Scientist: The target is a DUF4440 domain-containing protein from Actinomycetes.

Target sequence: MVNPTGEQIALPTDPAELPAAFEQAFNSGSIEGIRQLFDPQAVRVLSPGHAQSGEQMWKAAAETLPERLPVKLSVRHIYTAGDTALMICDYVHEGTGPDGKHLRLEGTAADILRRGSDGVWRCLISNPPGTSRA

Starting minibinder sequence: SKREKLIKELRKLLEKYKERFKEAGVDEAVIDEKGLYLYINGNIFPIKGAKKENIKNNPELKEEIAKLAKEFAEKYQKIMKKYA

In silico complex, binder last:
Amino acid sequence: MVNPTGEQIALPTDPAELPAAFEQAFNSGSIEGIRQLFDPQAVRVLSPGHAQSGEQMWKAAAETLPERLPVKLSVRHIYTAGDTALMICDYVHEGTGPDGKHLRLEGTAADILRRGSDGVWRCLISNPPGTSRA
Amino acid sequence: SKREKLIKELRKLLEKYKERFKEAGVDEAVIDEKGLYLYINGNIFPIKGAKKENIKNNPELKEEIAKLAKEFAEKYQKIMKKYA
Repeated sequence: MVNPTGEQIALPTDPAELPAAFEQAFNSGSIEGIRQLFDPQAVRVLSPGHAQSGEQMWKAAAETLPERLPVKLSVRHIYTAGDTALMICDYVHEGTGPDGKHLRLEGTAADILRRGSDGVWRCLISNPPGTSRA
Repeated sequence: SKREKLIKELRKLLEKYKERFKEAGVDEAVIDEKGLYLYINGNIFPIKGAKKENIKNNPELKEEIAKLAKEFAEKYQKIMKKYA
């Protein structure tokens, strides 16, 4: 499958493959590649109790992506029920920040994945704050 | 240069606020000529030009963090005007 910019990304048919696909798209700076890994109805939690969706979410993601640090994902657990999965995933964002200094930021996401009618697993709820309190 | 002095002064301002940001729950705060960037819980909250109105456009920011960012923004803007 090829995105509109001609870049190729692997669309996962196994939920365990989604983190690697996301890493590749995110670390290459491809908002189009990232978007293909998200369900059309996807929601992204920005902070505990606050989420975005739709084109507002994608505009914000595109505007901030150049300032994001490279990511490495480590799946802790995936729990699959039919076409839905809960993924507990540790992340590390690490690299050179806008000011030239080294940054390392860690956390654990609690995400919901959904298998579409095309057999592809995508992120339905992206929740990087995980279980953090407000 | 004028630009080098500006960047140096902005970095000094941020150093005065870094511990307060961390105490308020910000994982990392970064500054450049485009503005202030707050990294929190796997997300980034850019405040373009470190302007107060752009803090209001981030209703998802915890109240304590938003107040601190507004205080920072006032001092940031004074420095930017000094070098305008």

Colleague: The structures and binding effects here are model predictions, so experiments might show something different.

Scientist: Binder Glu60, in a loop, rests against target Leu46 and His50, and its backbone hydrogen-bonds to Ser47. What is the expected effect of Glu60Gln?

Colleague: Essentially none, so the starting design remains our reference, the best so far. Glutamine keeps the same contacts, suggesting that they don't need the negative charge.

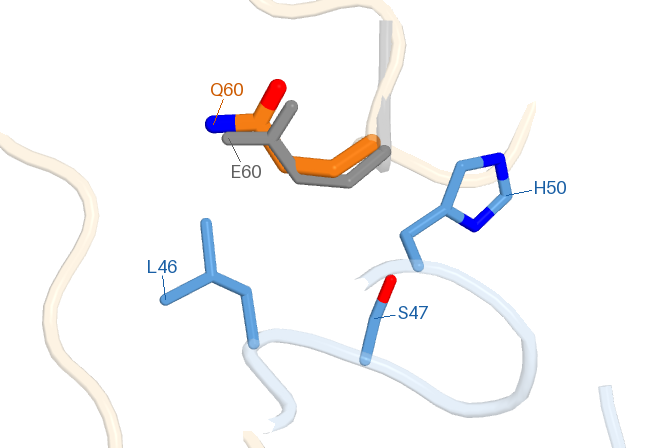
Glu60Gln beside target Leu46, Ser47 and His50, with the old side chain gray, the new one orange and target residues blue. Each close-up shows one of several predicted models, with close polar atoms joined by dashes; a bond that most other predictions lack is treated as absent in the text.

Scientist: Ile44, in the binder's third strand, touches target Thr64, Glu67 and Arg68. Does Ile44Pro improve recognition?

Colleague: No, predicted recognition worsens greatly, and no reliable bound pose emerges. Proline restricts the backbone and lacks an amide hydrogen, so it probably distorts this strand.

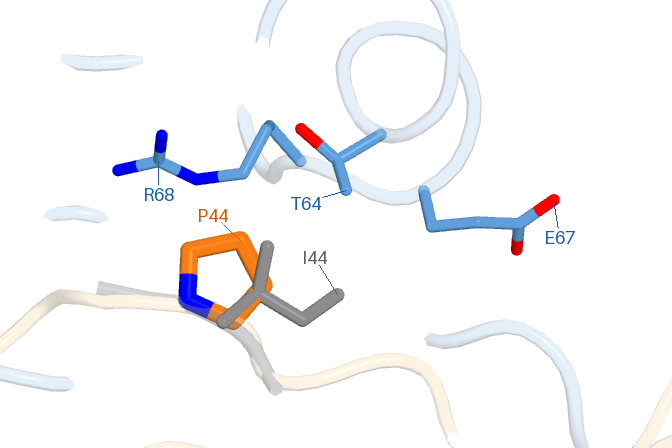
Ile44Pro laid onto the reference pose, with target Thr64, Glu67 and Arg68.

Scientist: Binder Tyr37, in the second strand, lies against target Glu67, while binder Lys48, in the third, has no steady contact. How does Tyr37Asp with Lys48Ile rank?

Colleague: Far below the reference in predicted binding, with no dependable pose. Aspartate may be repelled by target Glu67, especially with a nearby lysine gone, but the substitutions' effects can't be separated.

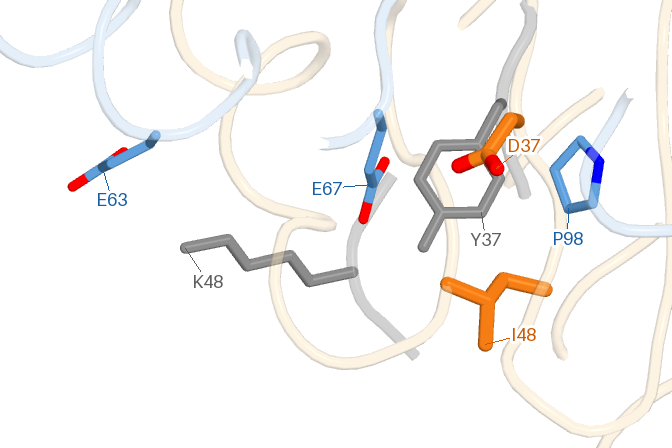
Tyr37Asp and Lys48Ile with target Glu63, Glu67 and Pro98.

Scientist: Binder Tyr39, also in the second strand, hydrogen-bonds to the backbone of target Glu67 and touches Leu103 and Leu105. What should Tyr39Arg with Tyr37Trp do?

Colleague: The pair is expected to diminish binding sharply, and the mutant can't be placed with confidence. Charged arginine is plausibly a poor replacement for a ring lying against leucines.

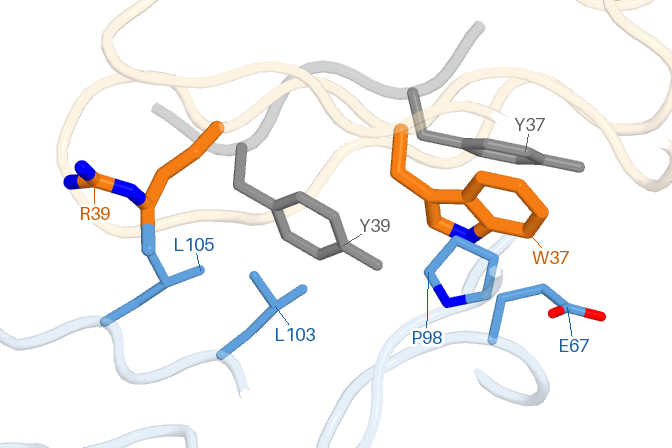
Tyr39Arg and Tyr37Trp with target Glu67, Pro98, Leu103 and Leu105.

Scientist: The backbone of binder loop residue Gly42 hydrogen-bonds to target Arg68 and Tyr91. Its neighbor Asn43 bonds to target Arg44 and the backbone of Val45 and Leu46, also touching Leu46. Is recognition better with Gly42Trp and Asn43Phe?

Colleague: No, it is predicted to worsen. Tryptophan meets target Phe26, Arg44, Ala61 and His93, and phenylalanine meets Arg44, Leu46 and Ala61. Binder Asn41 gains contacts with target Leu46 and Pro128, but binder Phe45 and Pro46 lose their packing. The bulky rings seem to shift the binder without repaying the lost hydrogen bonds.

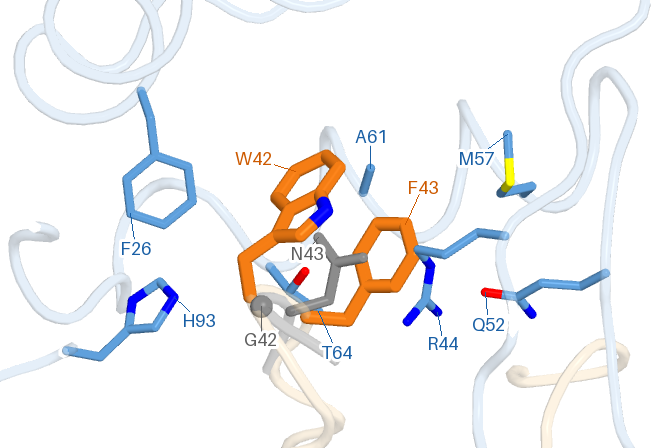
Gly42Trp and Asn43Phe near target Phe26, Arg44, Ala61 and His93, with the old binder laid onto the new pose.

Scientist: Binder Phe45, in the third strand, sits against target Leu46. Where does Phe45Trp rank when paired with Tyr37Asn, which replaces the ring beside target Glu67?

Colleague: Far below the reference, by prediction, and without a trustworthy pose. Asparagine may give up packing while tryptophan crowds target Leu46; either could be responsible.

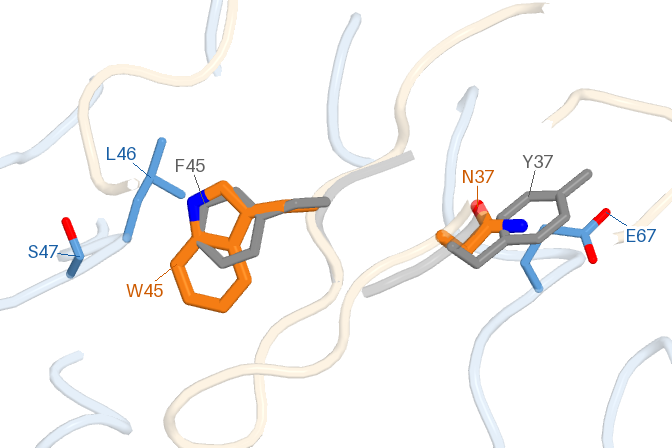
Tyr37Asn and Phe45Trp laid onto the reference pose, with target Leu46, Ser47 and Glu67.

Scientist: What is expected of Gly42Val with Phe45Ile, changing the glycine bonded to target Arg68 and Tyr91 and the ring on target Leu46?

Colleague: Much weaker predicted binding, with no convincing pose. Both mutants replacing Gly42 do worse, so the binder's loop may need glycine's flexibility, although each carries another substitution.

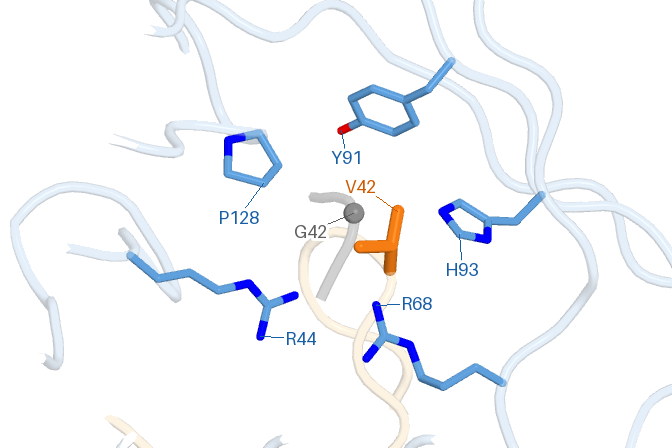
Gly42Val with target Arg44, Arg68, Tyr91, His93 and Pro128.

Scientist: Does recognition improve with Tyr37Trp, beside target Glu67, plus Glu74Lys, at a site in the binder's third helix with no steady target contact?

Colleague: No, predicted recognition is about the same, and neither is kept. Tryptophan still lies against target Glu67, and the lysine finds no lasting partner. Since tryptophan appears tolerated, Tyr39Arg is the likelier cause of the earlier pair's loss.

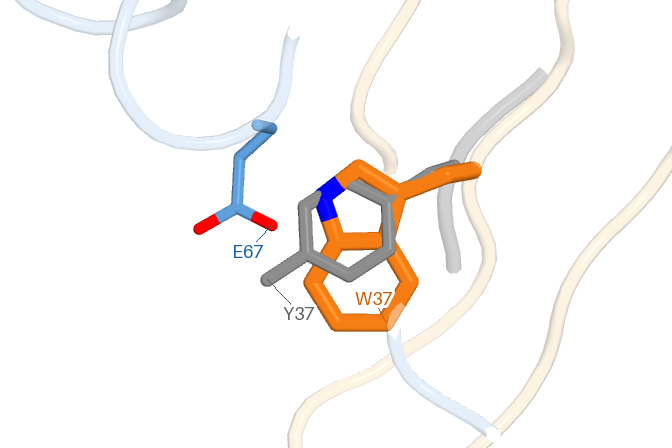
Tyr37Trp beside target Glu67.

Scientist: How does Ile44Arg with Lys48Asp rank? The isoleucine touches target Thr64, Glu67 and Arg68, and the lysine has no regular partner.

Colleague: Far below the reference in modelled binding, with no reliable pose. The long arginine may crowd the site or repel target Arg68, and the aspartate may repel target Glu67.

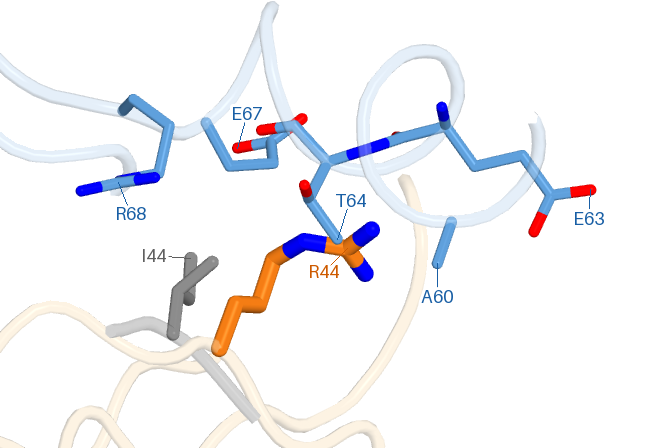
Ile44Arg laid onto the reference pose, with target Thr64, Glu67 and Arg68.

Scientist: Glu28, in the binder's first strand, touches target Leu103. What effect should Glu28Leu have?

Colleague: It is expected to diminish binding. Leucine reaches both target Leu103 and Leu105, and binder Asp32 settles against target Pro98, while binder Val30 loses target Asp99. These contacts don't readily explain the decline.

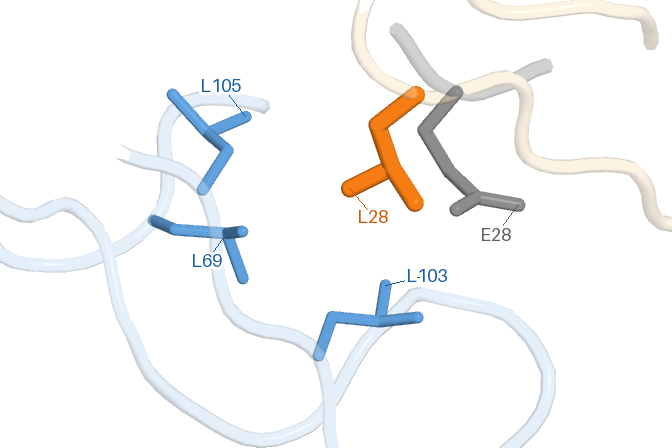
Glu28Leu with target Leu69, Leu103 and Leu105.

Scientist: Does Glu28Phe with Tyr39Asp help recognition? Both original residues touch target Leu103, and the tyrosine also contacts Leu105 and the Glu67 backbone.

Colleague: No, predicted recognition falls steeply, leaving the pose uncertain. A short, charged aspartate probably suits the target's leucines badly, though the phenylalanine may contribute to the loss.

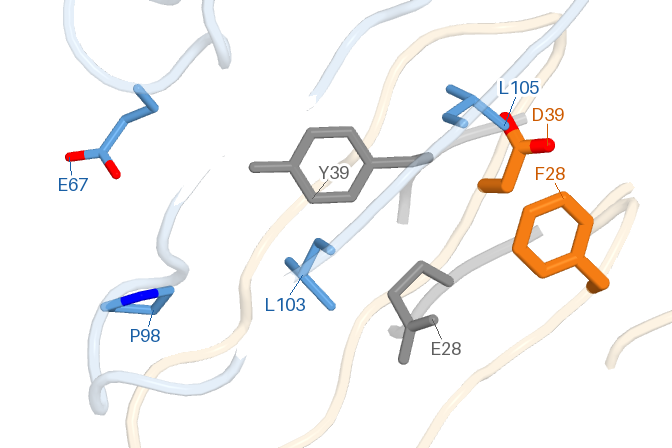
Glu28Phe and Tyr39Asp with target Glu67, Pro98, Leu103 and Leu105.

Scientist: Where does Ile44Val rank, shortening the side chain against target Thr64, Glu67 and Arg68?

Colleague: Above the reference in predicted binding, so this mutant becomes the new reference. Valine keeps target Glu67 and Arg68 but leaves Thr64, and binder Phe45 loses target Leu46. Lost contacts don't explain a gain. Perhaps valine fits more easily while keeping the branched, strand-favoring shape that proline and arginine lack.

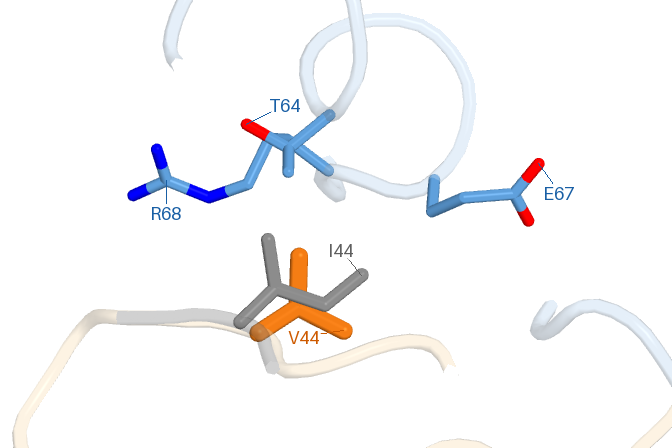
Ile44Val with target Thr64, Glu67 and Arg68.

Scientist: Binder Tyr39 now touches target Pro98 as well as the leucines and the Glu67 backbone, and binder loop residue Asn41 touches target Pro129. What should Tyr39Met with Asn41Val do?

Colleague: They are expected to weaken binding greatly, and no dependable pose results. Hydrophobicity alone may not replace the tyrosine, or valine may strain the loop.

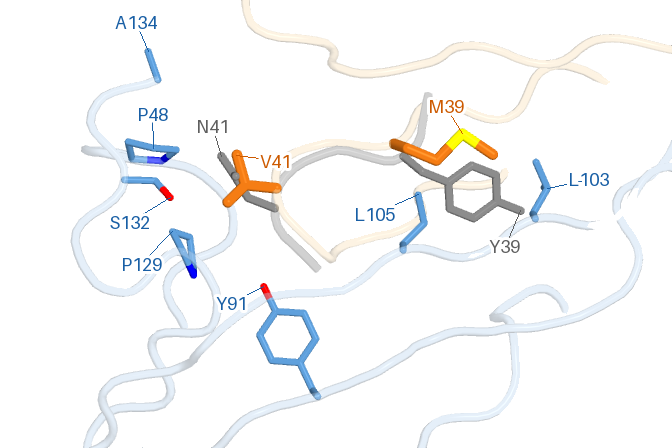
Tyr39Met and Asn41Val with target Tyr91, Leu103, Leu105 and Pro129.

Scientist: Arg11, in the binder's first helix, hydrogen-bonds to the backbone of target Asp99 and sits near Lys101. Binder Asp32, in the first strand, grazes target Pro98. Do Arg11Glu and Asp32Thr improve recognition?

Colleague: Yes, predicted recognition improves, and both join Ile44Val in the reference. Glutamate forms a salt bridge with target Lys101, threonine rests against target Pro98 and Asp99, and binder Phe45 regains target Leu46. Turning repulsion into attraction is a plausible reason, but threonine's packing may share the credit.

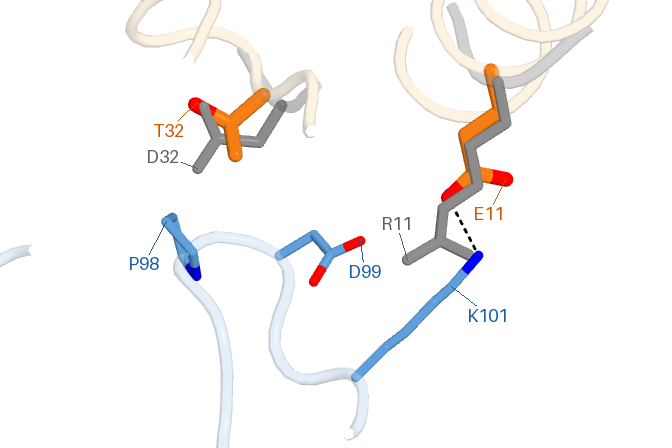
Arg11Glu and Asp32Thr with target Pro98, Asp99 and Lys101.

Scientist: Binder Ile31, in the first strand, only brushes target Asp99, while binder Tyr37 now touches target Glu67 and Pro98. How does Ile31Val with Tyr37Trp rank?

Colleague: Above the reference, by prediction, and both carry forward. Tryptophan hydrogen-bonds to target Glu67 and keeps Pro98, while valine remains peripheral. Binder Glu28 gains target Leu105 and binder Asn41 gains target Pro128. In exchange, binder Tyr39 loses its hydrogen bond, Val30 and Thr32 lose some packing, and Glu11 nears the like charge of target Asp99. The indole's hydrogen bond may help, but the mutant pairing Tyr37Trp with Glu74Lys is neutral, so valine or the changed background may matter.

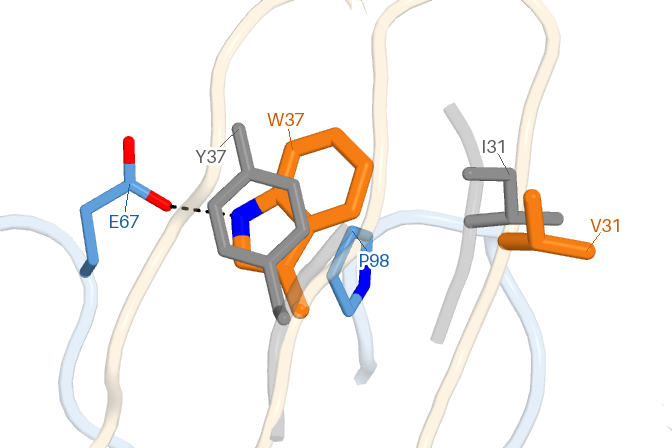
Tyr37Trp and Ile31Val with target Glu67 and Pro98.

Scientist: Binder Lys48 now forms a salt bridge with target Glu67, alongside the hydrogen bond from binder Trp37. What is expected from Trp37Phe with Lys48Tyr?

Colleague: Weaker predicted binding. Phenylalanine touches target Glu67 and Pro98, and the new tyrosine touches and hydrogen-bonds to Glu67. Contacts shift elsewhere too: binder Tyr39 recovers its hydrogen bond, while binder Gly42 loses its bond to target Arg68. Giving up both the indole bond and the salt bridge may outweigh the gains.

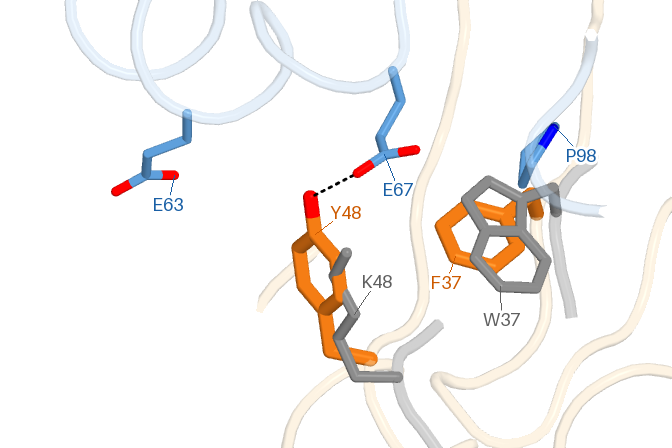
Trp37Phe and Lys48Tyr with target Glu63, Glu67 and Pro98.

Scientist: Does Lys48His alone, replacing that salt bridge partner of target Glu67, improve recognition?

Colleague: No, predicted recognition is essentially unaffected, so lysine stays. Histidine hydrogen-bonds to target Glu67, suggesting that a polar contact can stand in for the salt bridge.

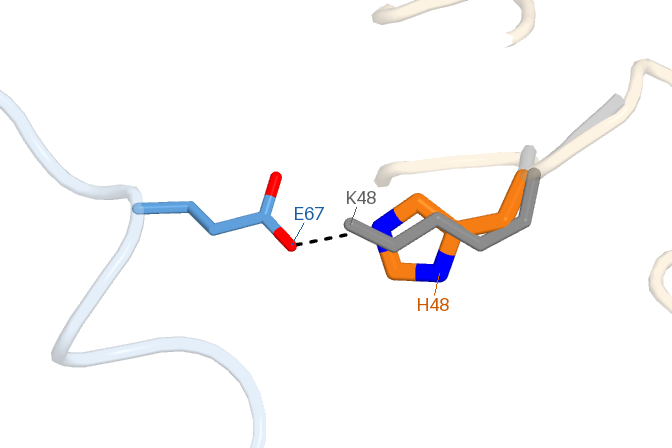
Lys48His beside target Glu67.

Scientist: Binder Glu28 lies against target Leu103 and Leu105, and binder Ile40, in the second strand, against target Ser47. Where does Glu28Tyr with Ile40Ala rank?

Colleague: Below the reference in computed binding. Tyrosine keeps only target Leu103, and alanine just skims Leu46. Binder Gly42 regains its bond to target Tyr91, but binder Asn41 and Asn43 lose target Pro128 and Arg68, respectively. Poorer packing at either substituted site could explain the drop.

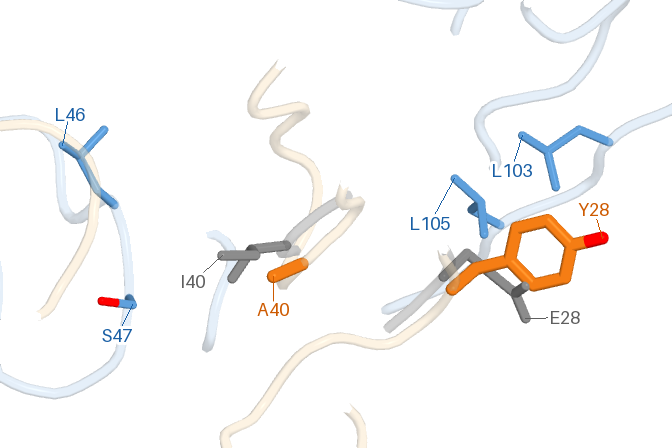
Glu28Tyr and Ile40Ala with target Leu46, Ser47, Leu103 and Leu105.

Scientist: Which design is best overall?

Colleague: The one carrying Arg11Glu, Ile31Val, Asp32Thr, Tyr37Trp and Ile44Val. Its predicted binding is far better than the starting design's, and its interface is modelled with confidence.

Final sequence: SKREKLIKELEKLLEKYKERFKEAGVDEAVVTEKGLWLYINGNVFPIKGAKKENIKNNPELKEEIAKLAKEFAEKYQKIMKKYA

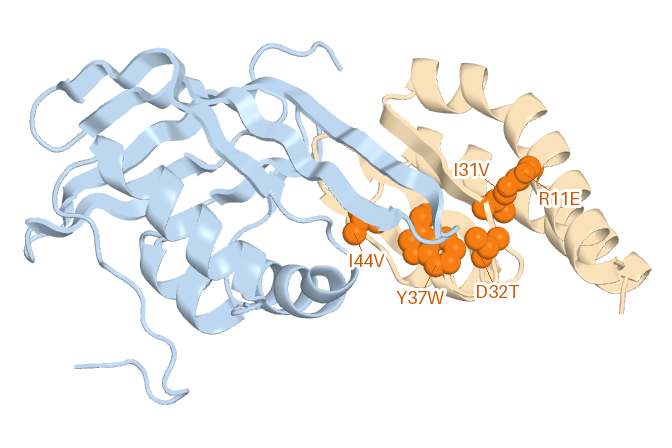
The whole final complex, with the target pale blue, the binder pale orange and side chains that differ from the start as orange spheres.

Scientist: What does this target want from a binder?

Colleague: The predictions favor compact valine at binder position 44, against target Glu67 and Arg68. They also favor an aromatic residue at 37 and a polar partner for target Glu67 at 48: tryptophan with either lysine or histidine. Tyrosine at binder 39 covers target Leu103 and Leu105, helped by glutamate at 28, which outranks leucine. Binder Gly42 and Asn43 supply hydrogen bonds to the target's arginines. Along the target's stretch from Pro98 to Lys101, binder Glu11 and Thr32 are favored together, while binder 60 accepts glutamate or glutamine beside target Leu46.

The predictions argue against proline at binder 44 and against assuming that more hydrophobic contact always helps. Less firmly, because the evidence comes from paired substitutions, they disfavor arginine at 44, small polar residues at 37, bulk at 42 and 43, and giving up the tyrosine at 39.